Researcher: The target is the protein component of ribonuclease P from Cellvibrio, and the binder is an 81-residue minibinder.

Target sequence: MPAEIEFQQPASSNHSRDNFCFGKSLRLLCAADFKPVFDNAPLRASHQNFLILARFNQLPNGRLGLVMAKKHIRHAVERNRIKRLVRENFRLQQQAFVGVDMIVLSRNGLDKLSNSEFTQQLNQQWQRIFKKMRHHRLTSQAQTSPATKVEPQQVNADVKTIDH

Starting binder: SLSLEEISERLYAEVLPYIRRKSKSRERAEAYILVVIAFNYGTKLEGFSMEEGIEFAKDLMGDVPEDLLNEIREVYRRLSQ

In silico complex, binder last:
Amino acid sequence: MPAEIEFQQPASSNHSRDNFCFGKSLRLLCAADFKPVFDNAPLRASHQNFLILARFNQLPNGRLGLVMAKKHIRHAVERNRIKRLVRENFRLQQQAFVGVDMIVLSRNGLDKLSNSEFTQQLNQQWQRIFKKMRHHRLTSQAQTSPATKVEPQQVNADVKTIDH
Amino acid sequence: SLSLEEISERLYAEVLPYIRRKSKSRERAEAYILVVIAFNYGTKLEGFSMEEGIEFAKDLMGDVPEDLLNEIREVYRRLSQ
Repeated sequence: MPAEIEFQQPASSNHSRDNFCFGKSLRLLCAADFKPVFDNAPLRASHQNFLILARFNQLPNGRLGLVMAKKHIRHAVERNRIKRLVRENFRLQQQAFVGVDMIVLSRNGLDKLSNSEFTQQLNQQWQRIFKKMRHHRLTSQAQTSPATKVEPQQVNADVKTIDH
Repeated sequence: SLSLEEISERLYAEVLPYIRRKSKSRERAEAYILVVIAFNYGTKLEGFSMEEGIEFAKDLMGDVPEDLLNEIREVYRRLSQ
């Protein structure tokens, strides 16, 4: 009795994630992508165990870069755990990060935080970044909007009102 | 004299060939390039002295070869004249 081996039809064997903009378009991929954020990061949030640097970009989305140093996080499984937590957190909030490139950098002790502890601290630092984003946008709008300043019209009448 | 912006850009450009000669892999070269970028961040944006910038880059990026750090020091000193 021959058993018929049913080949699984490849579910979307032509499903290429290489055209999935989410994967590449949401990441800083090389040192050249990181350099502008390091060079000019007006949006910063510092924590004892990690640092966030961010700047505005001209894209319809945010981008995330991760620097997890072996000196701070000795074991690769822990570096991968932290990277995964940040990526997931960023992905779930990506609408809030539209127009911003950011880098999350490890500091000493980061791997000692549990998943929930780290996620809580990360969300707190995001709120500080969001506050700074709002301030920067308001300041930039004020600087770019004064095509004409409405000055109070001075009380000069170069011609007296005619009193009868 | 050069502005901090000019120093940062020229230091990046001048240390890059050194990194390419010393690095055995792309991953290693990228890591070393990030050390230079971190140094420039510290000296340009945080107002660190040269040695404070070196210490920041070492602390942030992990183990960093002393030859690379000495190259950064040498170039930075020259450009700061």

What is the site like?

Modeller: It centres on a target helix bearing Ala31, Phe34, Lys35, Phe38 and Asp39, with Arg44 and Leu53 on nearby strands. All structures and binding outcomes here are computed rather than measured, and may be mistaken. Each trial is compared with the baseline, the best design so far.

Researcher: Binder Leu45, in helix 2, grazes target Phe38, Asp39 and Arg44. Is predicted binding gained or reduced with Leu45Asp?

Modeller: Reduced, and the variant has no reliable pose. A carboxylate here may be repelled by target Asp39.

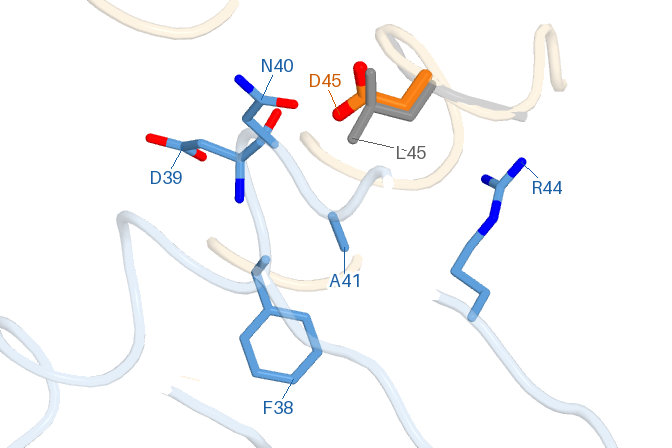
Leu45Asp is overlaid on the baseline pose near target Phe38, Asp39 and Arg44, with the old side chain gray, the new one orange and target residues blue. Throughout, dashed lines are the polar contacts of just the one model drawn; the discussion ignores those that don't recur across predictions.

Researcher: Binder Tyr12, in helix 1, rests on target Lys35, and Ile37, in helix 2, on target Ala31, Lys35 and Phe38. Is combining Tyr12Pro, Ile37Val and Leu45Phe a downgrade?

Modeller: Yes, a large predicted downgrade, with no dependable pose. Proline may disrupt the helix and valine offers less packing surface, but the effects cannot be separated.

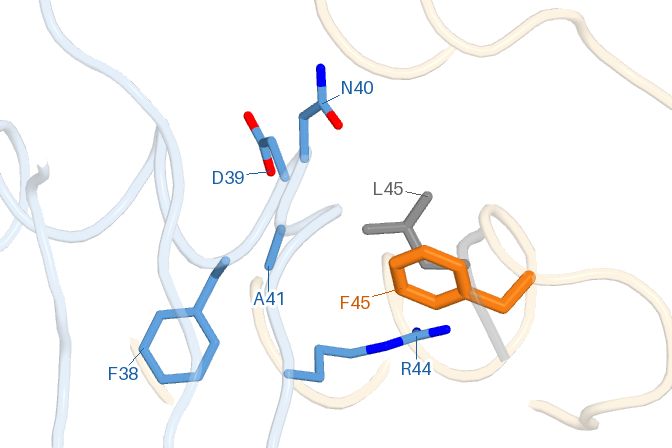
Leu45Phe is overlaid on the baseline pose near target Phe38, Asp39 and Arg44.

Researcher: Binder Glu30, in helix 2, hydrogen-bonds to the backbone of target Ala31. Is the binder worse after Glu30Gly?

Modeller: Yes, it is predicted to bind worse. The pose shifts, Gly30 only brushes target Phe7 and Ala31, and binder Leu34 meets Phe7. That added packing apparently cannot replace the hydrogen bond.

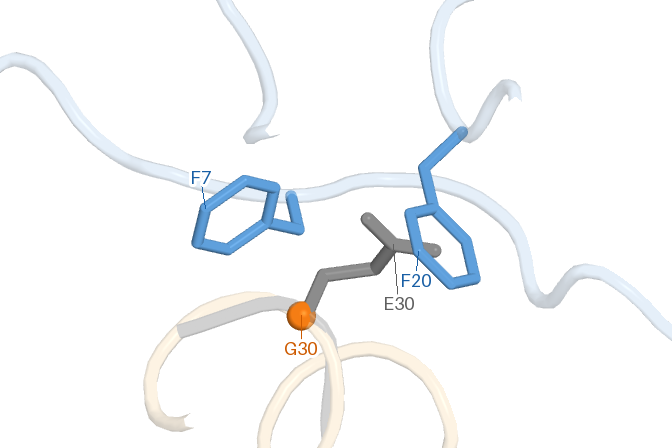
Glu30Gly is shown near target Phe7 and Phe20, with the old binder overlaid on the new pose.

Researcher: Ile37His replaces the side chain lying against target Ala31, Lys35 and Phe38. Does the binder hold on any differently?

Modeller: Yes, its predicted hold weakens. The binder moves, its Leu34 reaches target Phe38, and His37 finds no stable contact. A polar ring probably suits this largely nonpolar patch less well than isoleucine.

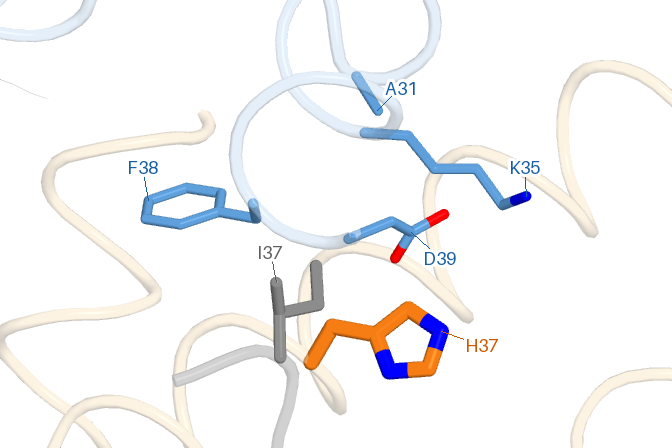
Ile37His is shown with target Ala31, Lys35, Phe38 and Asp39.

Researcher: Binder Glu30 and Ile33, in helix 2, both contact target Ala31, while the binder's loop residue Asp63 has no steady partner. With Glu30Met, Ile33Val and Asp63Ala, is binding tightened or loosened?

Modeller: Greatly loosened, going by the prediction, and the pose is uncertain. Methionine cannot reproduce glutamate's hydrogen bonding, though the other substitutions may contribute.

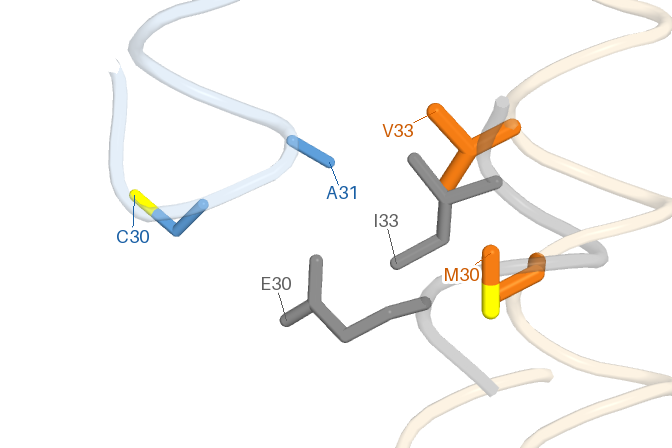
Glu30Met and Ile33Val are overlaid on the baseline pose beside target Cys30 and Ala31.

Researcher: Binder Asp59, in helix 3, lightly touches target Lys71 and His72. Is binding gained or reduced with Asp59Leu?

Modeller: Reduced in the prediction, with no trustworthy placement. Even at the rim, a negative charge may usefully attract target Lys71.

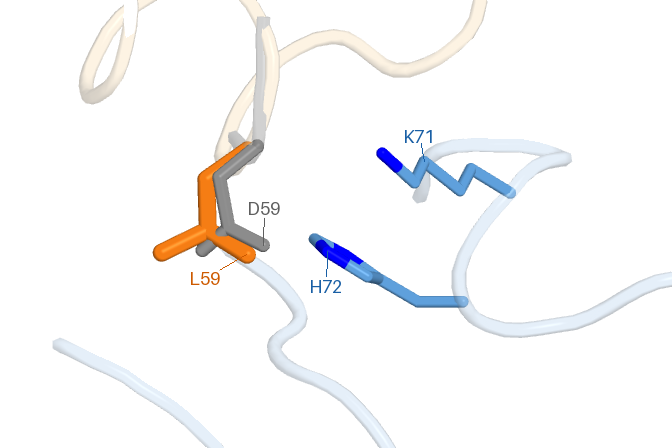
Asp59Leu is overlaid on the baseline pose beside target Lys71 and His72.

Researcher: Binder Glu9, in helix 1, forms a salt bridge with target Lys35 but lies near the like-charged Asp39. Should Glu9His, with Ile37Tyr and Leu45Asn at the positions beside target Phe38, be considered a downgrade?

Modeller: Yes, a predicted downgrade, without a clear pose. Losing the salt bridge or crowding the target helix with tyrosine could matter, but neither is isolated.

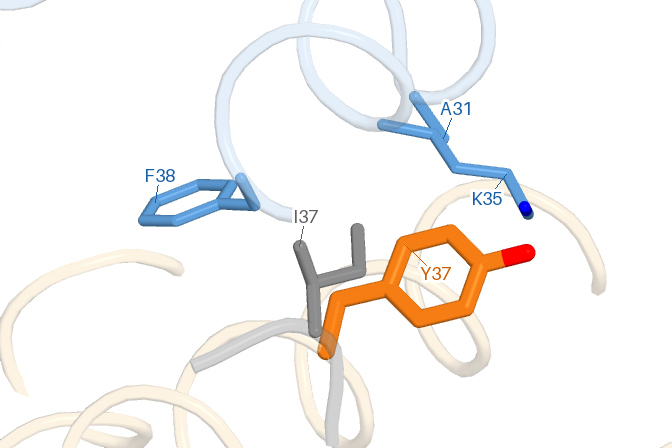
Ile37Tyr is shown with target Ala31, Lys35 and Phe38.

Researcher: Binder Glu46, in helix 2, makes a salt bridge with target Arg44. Is the binder worse after Glu46Phe?

Modeller: Yes, it is predicted to bind far worse, and cannot be placed reliably. Phenylalanine has no charge to offer arginine, so the result suggests this pair is an anchor.

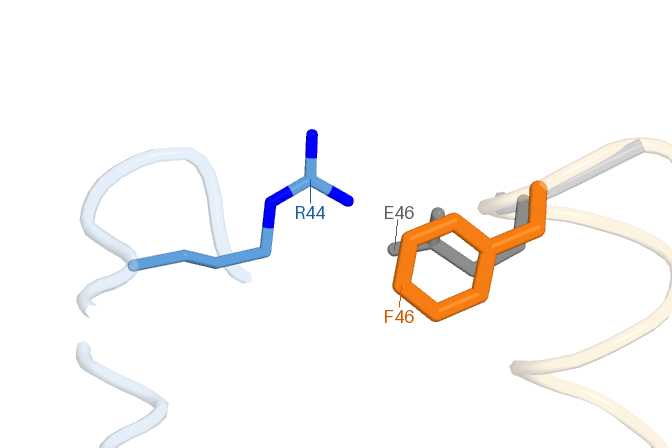
Glu46Phe is overlaid on the baseline pose beside target Arg44.

Researcher: Glu30Arg reverses the charge of the residue bonded to target Ala31's backbone. Does the binder hold on differently?

Modeller: Yes, it loses much of its predicted hold, and no convincing pose emerges. Target Ala31 begins a helix, where exposed backbone NH groups tend to welcome a carboxylate. Like glycine, arginine offers no side-chain acceptor, and its charge and bulk may add to the cost.

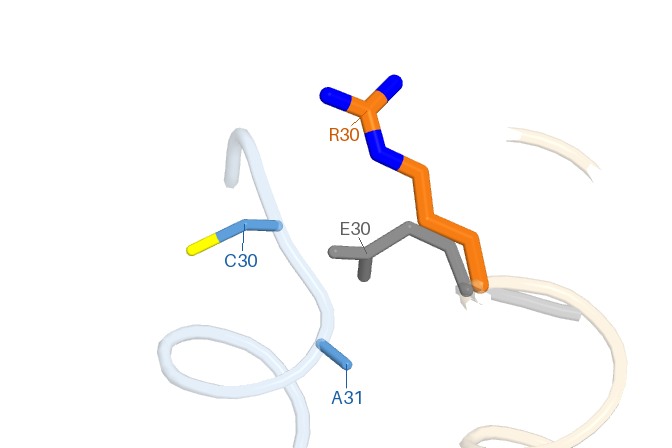
Glu30Arg is overlaid on the baseline pose beside target Cys30 and Ala31.

Researcher: Binder Tyr41, in helix 2, lies against target Phe38 and Leu53. Tyr41Glu comes with Tyr12Phe, beside target Lys35, and Asp63Ser in the loop. Is binding tightened or loosened?

Modeller: Loosened, as modelled, with the pose unresolved. Putting a charge against hydrophobic residues is a plausible cause, though the blame may be shared.

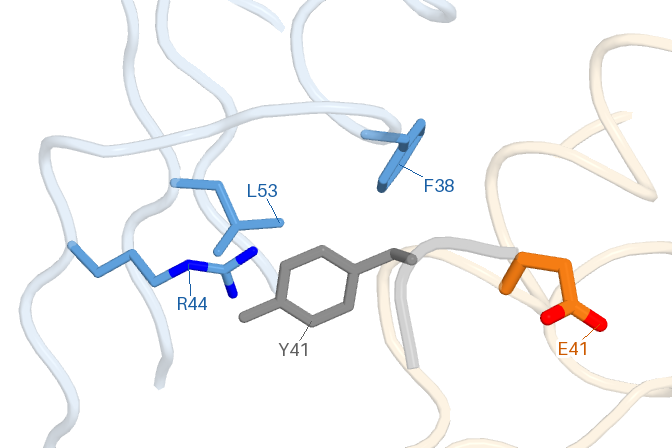
Tyr41Glu is shown with target Phe38, Arg44 and Leu53.

Researcher: The baseline is still the starting binder, whose Ile33 sits against target Ala31. Is binding gained or reduced with Ile33Lys?

Modeller: Gained, by prediction, so this becomes the baseline. Lys33 still rests on target Ala31, while the pose shifts and binder Leu34 picks up target Phe7. Lysine's flexible hydrocarbon stem may preserve the packing while allowing a better fit.

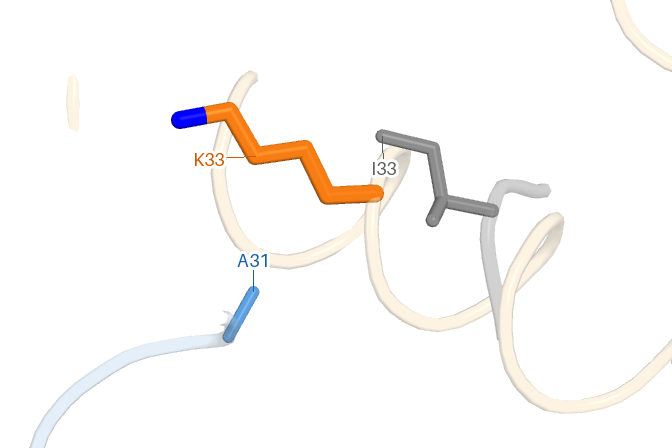
Ile33Lys is shown beside target Ala31.

Researcher: In this baseline, binder Glu30 keeps its hydrogen bond and contacts target Phe7 and Cys30. Binder Ile37 keeps its partners, and Asp59 lies against target Lys71 in a salt bridge. Is combining Glu30Asp, Ile37Arg and Asp59Ser a downgrade?

Modeller: Yes, a steep predicted downgrade, lacking a reliable pose. Aspartate shortens the reach, arginine brings charge to a nonpolar patch, and serine gives up the salt bridge. Any of these could contribute.

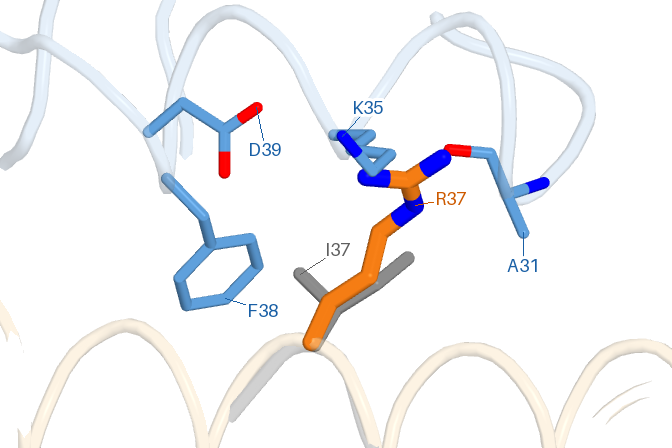
Ile37Arg is overlaid on the baseline pose near target Ala31, Lys35, Phe38 and Asp39.

Researcher: Binder Arg28, in helix 2, leans on target Pro2. Is the binder worse after Arg28Glu?

Modeller: No, it is predicted to bind better, and Glu28 joins Lys33 in the baseline. It has no lasting target contact, so contacts don't explain the gain. A more negative binder might suit the target's many basic residues.

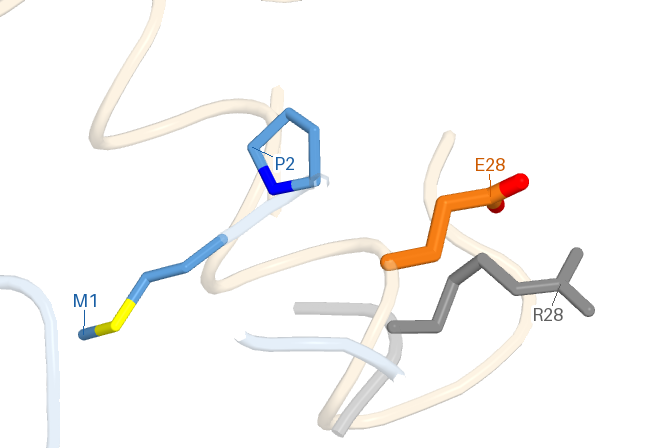
Arg28Glu is shown near target Met1 and Pro2.

Researcher: Binder Leu34, in helix 2, now presses against target Ala31 and Phe34. If we swap in Leu34Ile, does the hold change?

Modeller: Yes, the predicted hold is far weaker. Ile34 touches the same residues, which leaves the loss unexplained. Branching closer to the backbone may fit poorly here.

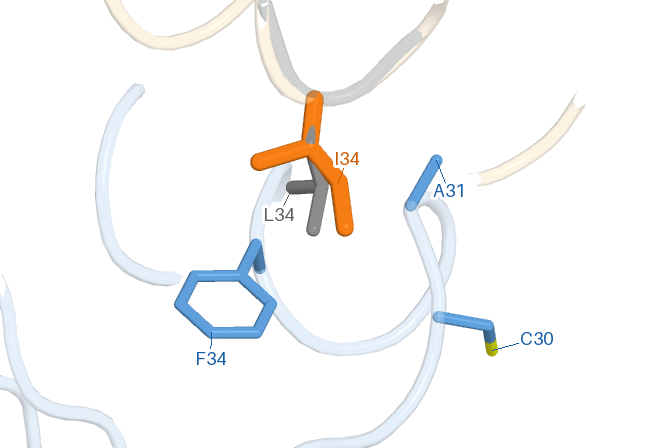
Leu34Ile is shown near target Cys30, Ala31 and Phe34, with the old binder overlaid on the new pose.

Researcher: Binder Ile37 still covers target Ala31, Lys35 and Phe38. Binder Tyr41 now meets target Phe38 and Pro42, and Leu45 meets target Ala41. With Ile37Gly, Tyr41Ser and Leu45Asn, is binding tightened or loosened?

Modeller: Loosened, by the look of the prediction. Gly37 only skims target Phe38, while Ser41 contacts it and hydrogen-bonds to its backbone. Asn45 bonds to the backbones of target Phe38 and Ala41 and rests on Arg44. Binder Leu34 gains target Phe38, and binder Leu60 trades Phe38 for Leu51. The new hydrogen bonds probably cannot repay the lost hydrophobic bulk.

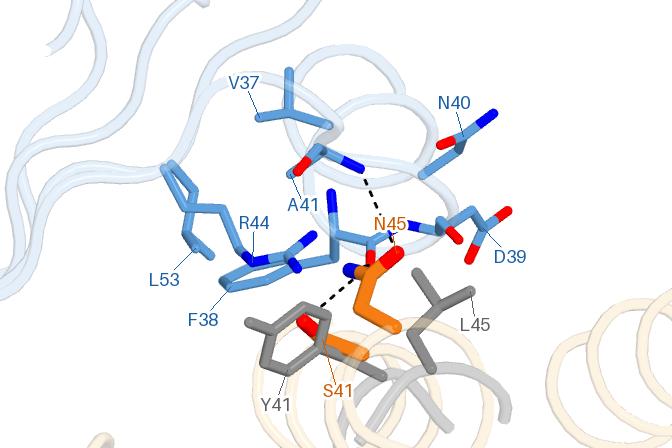
Leu45Asn and Tyr41Ser are shown with target Phe38, Ala41, Arg44 and Leu53.

Researcher: In binder helix 2, Tyr32 has no steady target contact, Leu34 touches target Ala31 and Phe34, and Leu45 touches target Ala41. Is binding gained or reduced with Tyr32Asn, Leu34Tyr and Leu45Arg?

Modeller: Gained in the prediction, and all three are kept. Tyr34 spreads across target Phe7, Cys30, Ala31 and Phe34, hydrogen-bonding to the Cys30 and Ala31 backbones. Asn32 has no steady partner, Arg45 grazes target Phe38 through Ala41, and binder Asp59 loses a backbone hydrogen bond with target His72. Tyrosine's ring and hydroxyl offer a plausible explanation, but no variant tests it alone.

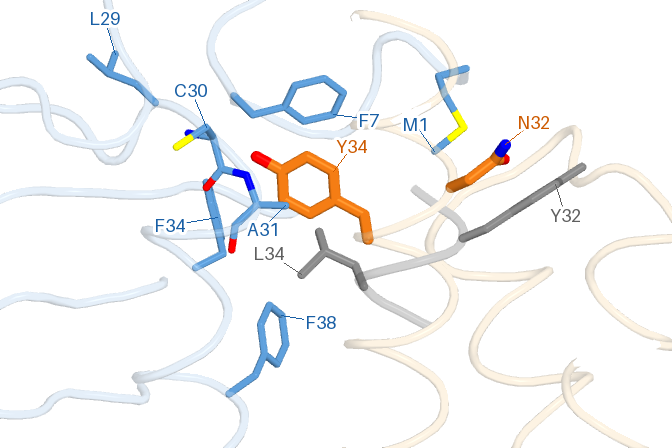
Leu34Tyr and Tyr32Asn are shown with target Phe7, Cys30, Ala31 and Phe34.

Researcher: Which design ranks best overall?

Modeller: The one carrying Arg28Glu, Tyr32Asn, Ile33Lys, Leu34Tyr and Leu45Arg. It is predicted to bind far better than the start, and its interface is modelled with confidence.

Its sequence: SLSLEEISERLYAEVLPYIRRKSKSREEAEANKYVVIAFNYGTKREGFSMEEGIEFAKDLMGDVPEDLLNEIREVYRRLSQ

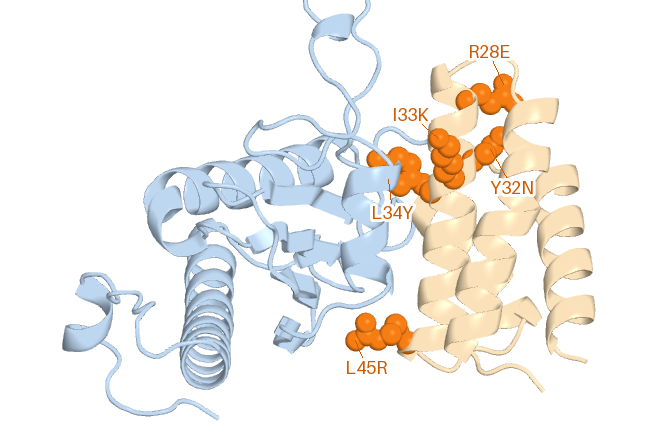
The whole final complex is shown with the target pale blue, the binder pale orange and side chains that differ from the start as orange spheres.

Researcher: What does this target want from a binder?

Modeller: The predictions favor a hydrophobic face on binder helix 2, flanked by acidic anchors. That face has Ile37 against target Ala31, Lys35 and Phe38, Tyr41 against target Phe38 and Leu53, and Tyr34 combining aromatic packing with backbone hydrogen bonds. Support for both tyrosines comes from contacts and combined substitutions. The anchors are Glu30 at target Ala31's backbone and Glu46 at target Arg44, joined from helix 3 by Asp59 at target Lys71. Lysine at binder position 33 and glutamate at 28 are also favored.

On the binder, the predictions argue against removing those anchors, or placing aspartate at 45, isoleucine at 34 or histidine at 37. They also disfavor shrinking the central hydrophobic side chains, even when new hydrogen bonds appear in exchange.